Researcher: The target is a peptidase S24/S26A/S26B/S26C domain-containing protein from Arcobacteraceae.

Target sequence: MKIGEKIKYILDEKNLKQIDLIRFLLGKEDIEGSERTRFSRYFSGIHEFPNEYIIKAAIFLKVDPKILLTDKKEIIDHNAQLYTKIVPIVGNSGCSVPCESYFKDWYDDTDETTVYSGDADMVYAIRAFGDSMEDYIYEGDICFFEVLKNNGLEDGEVVHYSFDFGSDNQDINGIKVYKKNPDGSIYLKPLNERYENIEIDKPEFLKASRLLHIQKEAKKF

Starting minibinder: MDELFRELKALLAELERLKRAGEHYGGVSDEIVRVMQKYRRQGRSEEFYERYREEYDRRMKNQ

Modeller: All the structures and outcomes here come from computation, and none reflects a measured affinity.

Researcher: What do Arg41→Leu and Lys61→Tyr do to the starting binder?

Modeller: The predicted effect is neutral, so the starting design remains the parent. Leu41 gives up a salt bridge to target Glu196. Tyr61 only grazes target Asn169, whereas the lysine bound Ser167 and Asp168. Those charge pairs seem dispensable, though new contacts from binder Val33 and Gln37 may compensate.

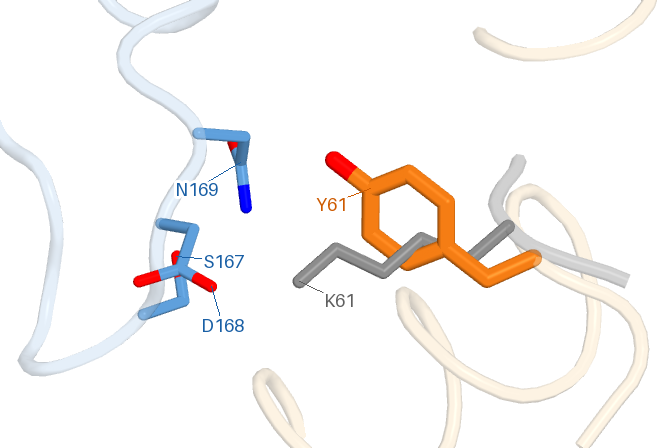
Lys61→Tyr near target Ser167, Asp168 and Asn169, with the old side chain gray, the new one orange and target residues blue. In every panel, a dashed line is a polar contact in that particular model; the discussion ignores those that don't recur across predictions.

Researcher: How about Met36→His with Tyr52→Lys?

Modeller: That is predicted to destabilize the complex severely. Both replacements still reach target Phe165, but position 36 loses target Phe163 and position 52 loses target Ile172. Binder Lys19 and Tyr25 also release target Asp171. Polar groups probably suit this hydrophobic patch poorly, even with His36 hydrogen-bonding to target Asp201.

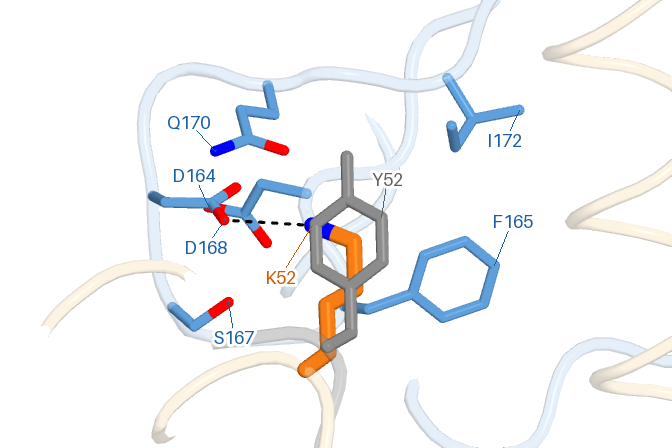
Tyr52→Lys beside target Phe165 and Ile172.

Researcher: And Tyr25→Leu with Met60→Phe?

Modeller: This variant is expected to enhance affinity and becomes the parent. Leu25, in the binder's loop, keeps the contact with target Asp171 and adds Ser93, while binder Leu15 now reaches Asp171 too. Position 60 has no steady target contact either way. The smaller leucine may seat the loop better, but neither mutation is isolated.

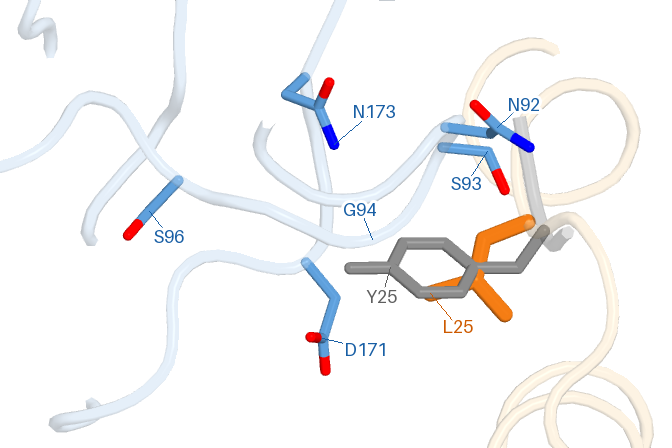
Tyr25→Leu near target Ser93, Gly94 and Asp171.

Researcher: What happens with His24→Val, Leu25→Glu, Tyr49→Phe and Tyr52→Trp?

Modeller: Together they are predicted to diminish binding. Val24 and Trp52 keep their predecessors' partners, but Phe49 loses target Phe205. Glu25 trades packing against target Ser93 and Asp171 for a hydrogen bond to Asn173. An acid near Asp171 may be unwelcome, though any of the four could contribute.

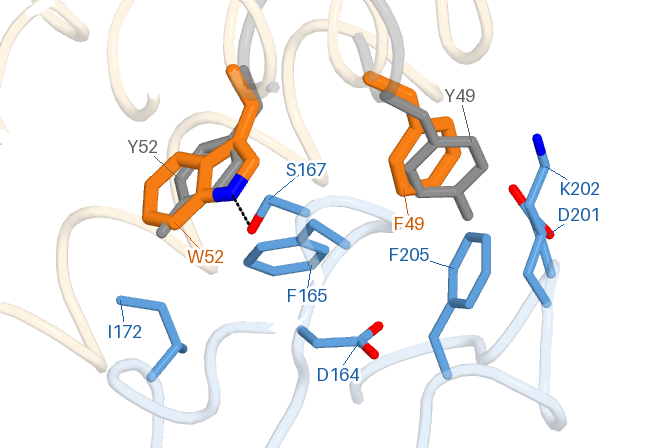
Tyr49→Phe and Tyr52→Trp around target Phe165, Ile172, Lys202 and Phe205.

Researcher: What about His24→Asn, Leu25→Tyr, Arg40→Tyr and Glu50→Ser?

Modeller: The predicted effect is negative. Tyr25 adds hydrogen bonds to target Ser93, Gly94 and Asp171, but Asn24 only skims target Phe129, and position 50 stays off the interface. Tyr40 lies against target Glu199 and Asp201 without the arginine's salt bridge to Asp201. Losing a positive charge beside those acids is one plausible cost.

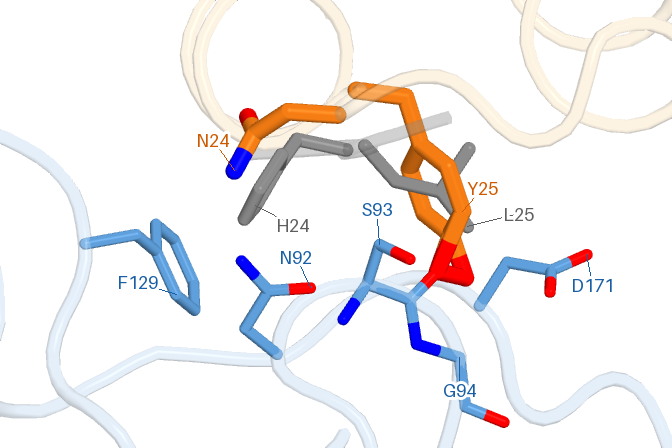
Leu25→Tyr and His24→Asn near target Ser93, Gly94, Phe129 and Asp171.

Researcher: How do Leu25→Asn and Arg41→Tyr fare?

Modeller: They are expected to reduce affinity. Asn25 loses target Asp171 and hardly reaches Asn92 and Ser93, while Tyr41 brushes target Glu196 with no salt bridge. Since an earlier variant tolerated losing that bridge, the lost loop packing is the likelier cause.

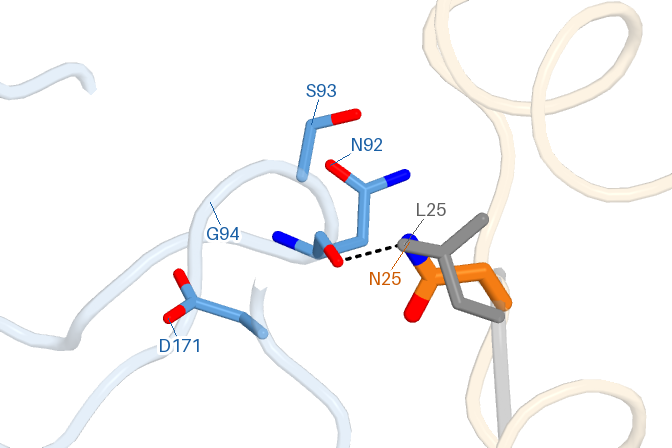
Leu25→Asn near target Asn92, Ser93 and Asp171.

Researcher: And Ser29→Pro, Arg40→Ile, Glu46→Val and Phe48→Met?

Modeller: They are predicted to diminish binding drastically, and the binder cannot be placed reliably, so its new contacts are unknown. In the parent, Ser29 hydrogen-bonds to the backbone of target Asn173, Arg40 and Glu46 pair with target Asp201 and Lys202, and Phe48 rests on target Phe165. The new side chains cannot form those polar links, and proline may distort the second helix.

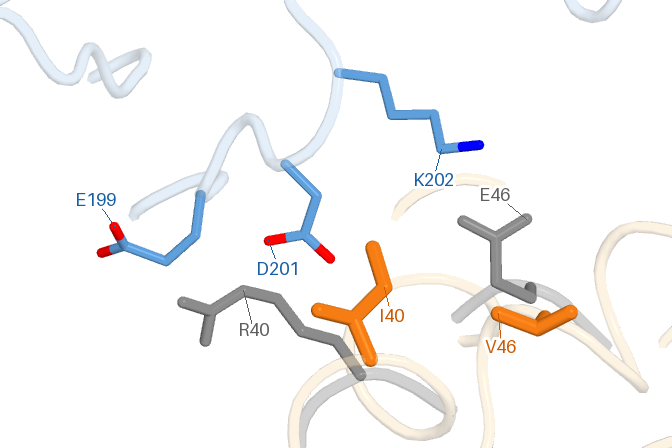
Arg40→Ile and Glu46→Val, laid onto the parent's pose, near target Glu199, Asp201 and Lys202.

Researcher: What comes of Lys19→Arg, His24→Arg, Leu25→Phe and Gln37→Ser?

Modeller: This set is predicted to destabilize the complex. Arg19 keeps the salt bridge to target Asp171, and Phe25 touches target Gly94 and Asp171. Arg24 retains target Phe129 but comes close to Arg127, which could repel it. Ser37 appears too short to keep the glutamine's hydrogen bond to the backbone of target Glu199.

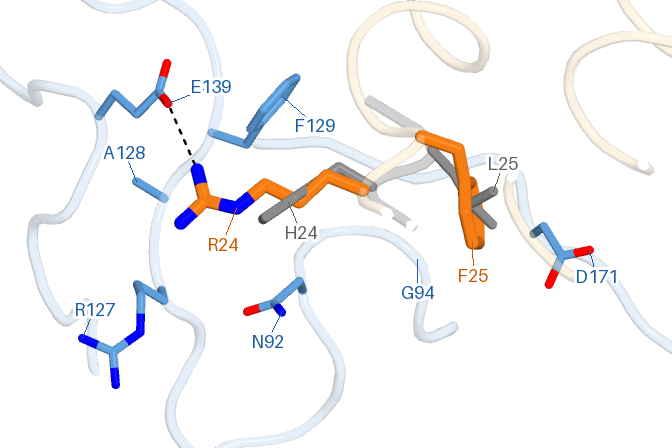
His24→Arg and Leu25→Phe near target Gly94, Arg127, Phe129 and Asp171.

Researcher: What about Lys19→Arg with just His24→Tyr?

Modeller: The pair is expected to reduce affinity. Arg19 still forms the salt bridge with target Asp171 but no longer packs against it. Tyr24 keeps target Phe129 and adds Asn92. These small shifts do not clearly explain the result.

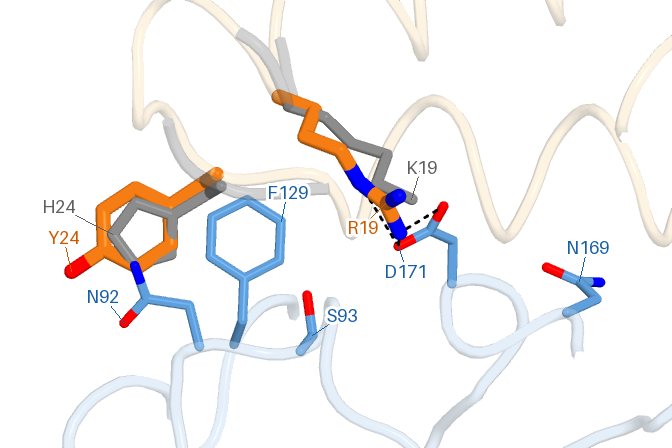
His24→Tyr and Lys19→Arg near target Asn92, Phe129 and Asp171.

Researcher: And Gln37→Asp with Asp57→His?

Modeller: Affinity is expected to stay about the same. Asp37 keeps target Ile198 but drops the hydrogen bond to Glu199's backbone, and His57 loses a marginal contact with target Ser167. Gains elsewhere, including a salt bridge from binder Asp30 to target Lys176, may offset that. The parent stays.

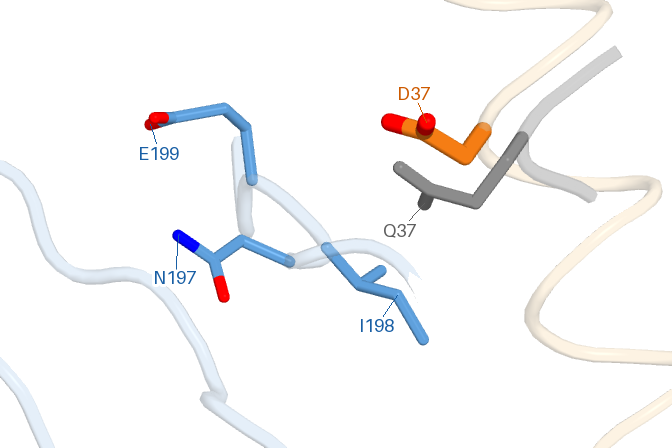
Gln37→Asp beside target Asn197, Ile198 and Glu199.

Researcher: What do Val33→Asn and Gln37→Asn do?

Modeller: They are predicted to stabilize the complex, making this the new parent. Asn33 keeps the valine's contact with target Ile198 and hydrogen-bonds to Tyr161. Asn37 leaves target Ile198 and Glu199 to hydrogen-bond with Glu196 and the backbone of Asn197. The Asp30 salt bridge appears again, although binder Met36 loses target Phe163 and Phe165. Short amides, which both donate and accept hydrogen bonds, seem to suit this polar stretch.

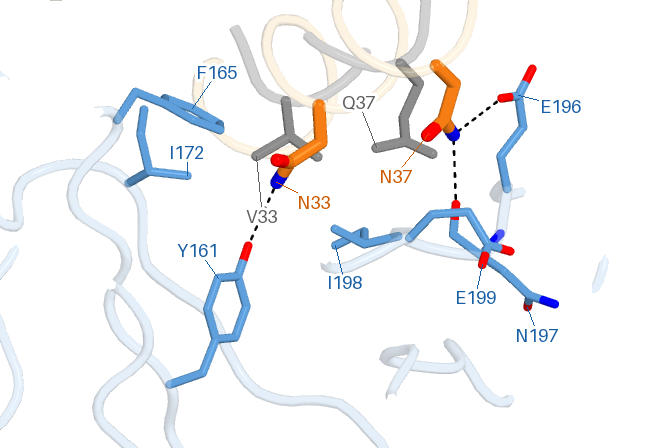
Val33→Asn and Gln37→Asn near target Tyr161, Glu196, Asn197 and Ile198.

Researcher: How about His24→Asn with Leu25→His?

Modeller: Binding is predicted to be essentially unchanged, so the parent is kept. Like the histidine, Asn24 touches target Phe129 and hydrogen-bonds to Asn92. His25 stays against target Gly94 and swaps packing on Asp171 for a hydrogen bond to its backbone. It looks like an even exchange.

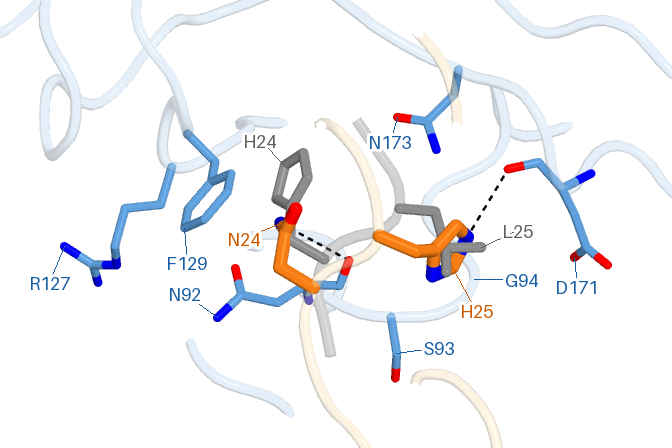
Leu25→His and His24→Asn near target Asn92, Gly94, Phe129 and Asp171.

Researcher: And His24→Asn and Leu25→His together with Met36→Phe and Tyr56→Thr?

Modeller: That is predicted to boost binding, and all four carry forward. Asn24 keeps target Phe129, and His25 now hydrogen-bonds to target Asn173. Phe36 meets target Phe165, whereas the methionine had shifted to Asp201. Thr56 gives up the tyrosine's contacts with target Asn169 and Asp171, hydrogen-bonds to Ser167 and touches Gln170, which binder Leu15 and Lys19 now engage too.

The loop pair alone was neutral, so the gain probably involves aromatic packing at 36, room for target Gln170 beside the smaller threonine, or both.

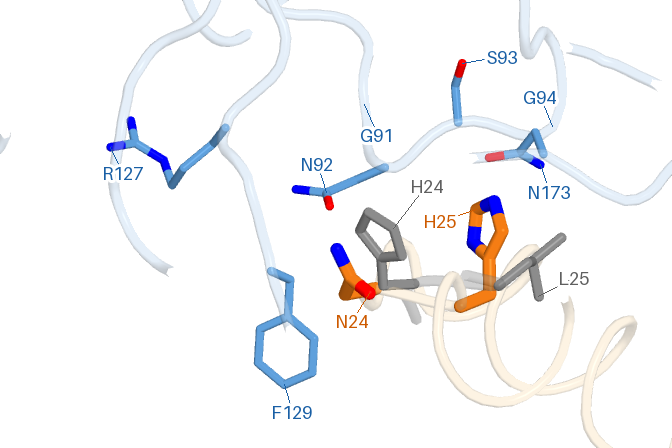
Leu25→His and His24→Asn near target Asn92, Phe129 and Asn173.

Researcher: What follows from Asn24→Leu and Phe36→Arg?

Modeller: The predicted effect is negative. Leu24 still touches target Phe129. Arg36 stays against target Phe165 and gains a salt bridge to Asp201 and a hydrogen bond to Glu199's backbone. Those additions may not repay putting a charge in place of a ring at the hydrophobic patch, though Leu24 could share the blame.

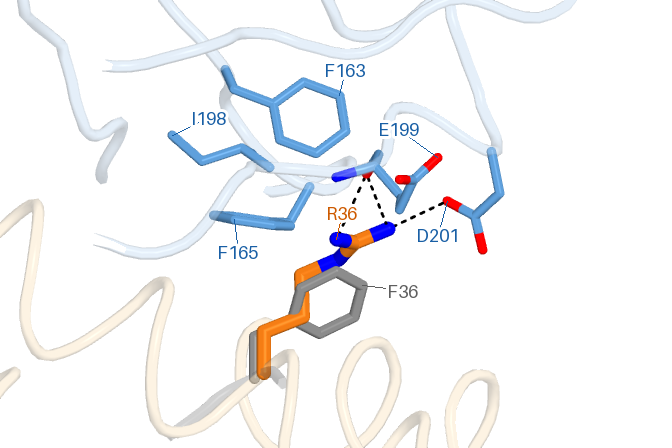
Phe36→Arg near target Phe165, Glu199 and Asp201.

Researcher: And Glu16→Phe with Tyr52→Phe?

Modeller: The complex is predicted to be about as stable as the parent, which stays. Phe16 makes fuller contact with target Gln170 than the glutamate did. Phe52 keeps target Phe165, Ser167 and Gln170 but loses the hydroxyl's bond to Gln170's backbone. The ring seems to matter more than the hydroxyl, unless Phe16 is compensating.

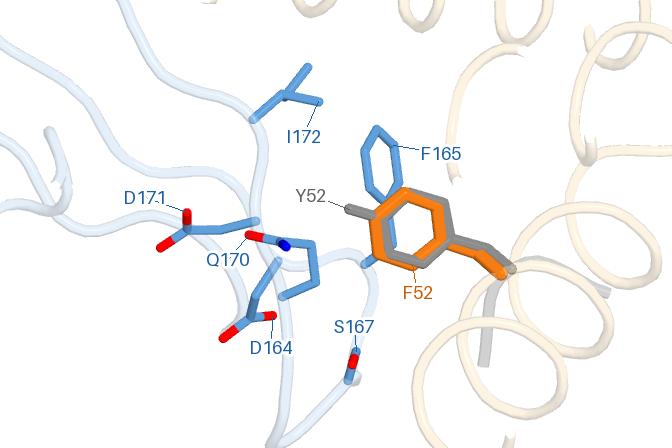
Tyr52→Phe beside target Phe165, Ser167 and Gln170.

Researcher: What about Asn24→Gln and Phe60→Met?

Modeller: No real change in affinity is expected, and neither is adopted. Gln24 sits against target Phe129 and Met60 against target Asn169, as their predecessors did. Both positions appear to tolerate conservative swaps.

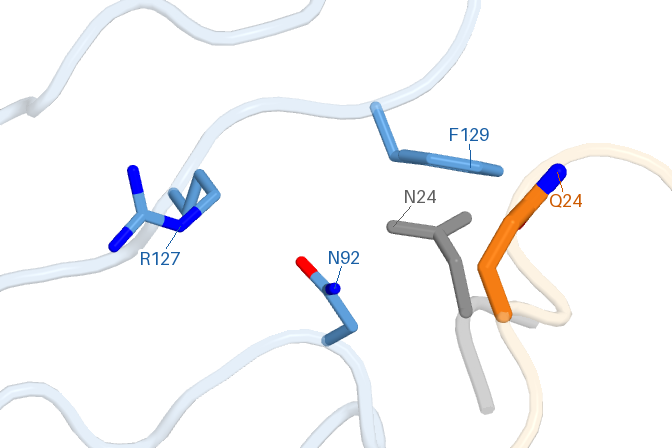
Asn24→Gln near target Asn92, Arg127 and Phe129.

Researcher: How do Ser29→Met and Tyr52→Val fare?

Modeller: They are expected to reduce affinity sharply. Met29 touches target Ile172 and Asn173 but loses the serine's hydrogen bond to Asn173's backbone. Val52 touches target Phe165 and Ile172 but no longer reaches Ser167 or Gln170. Binder Lys19 also releases Gln170, and binder Asp30 ends up near the like-charged target Asp131. Added bulk at 29, lost bulk at 52, or both may unseat the binder.

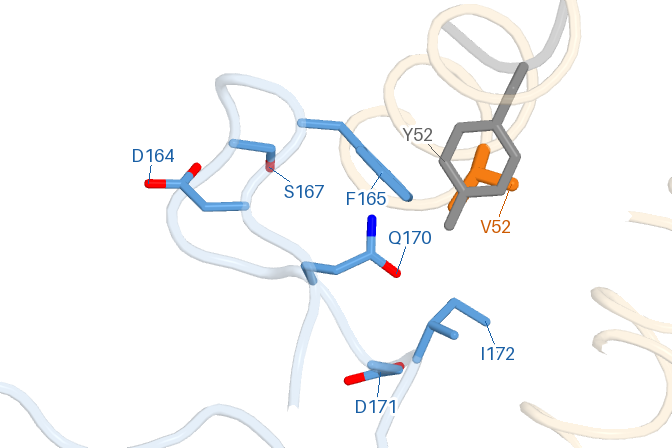
Tyr52→Val near target Phe165, Ser167, Gln170 and Ile172.

Researcher: Which design is best overall?

Modeller: The one carrying His24→Asn, Tyr25→His, Val33→Asn, Met36→Phe, Gln37→Asn, Tyr56→Thr and Met60→Phe. It is predicted to bind far better than the start, with a confidently modelled interface.

Final sequence: MDELFRELKALLAELERLKRAGENHGGVSDEINRVFNKYRRQGRSEEFYERYREETDRRFKNQ

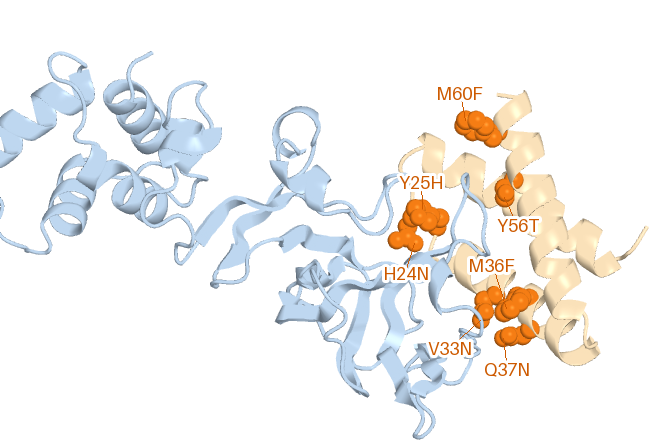
The final complex, with the target pale blue, the binder pale orange and side chains that differ from the start as orange spheres.

Researcher: So what does this target want from a binder?

Modeller: The predictions favor an aromatic cluster around target Phe165, supplied by binder Phe36, Phe48, Tyr49 and Tyr52, with Ile32 against target Ile172. Around it they favor compact polar side chains: Ser29 and His25 at target Asn173, Asn33 and Asn37 along target Glu196 to Ile198, and Thr56 at target Ser167 and Gln170. Leucine also serves at 25. The best design pairs binder Lys19, Asp30, Arg40 and Glu46 with target Asp171, Lys176, Asp201 and Lys202, respectively, while Arg41's salt bridge seems optional.

Because the mutations came in groups, the warnings are inferences. The predictions disfavor polar or charged residues at binder position 36, losing the ring at 52, proline or methionine at 29, uncharged replacements for Arg40, and arginine at 19 alongside a bulky residue at 24. Extra polar contacts alone do not guarantee better predicted binding.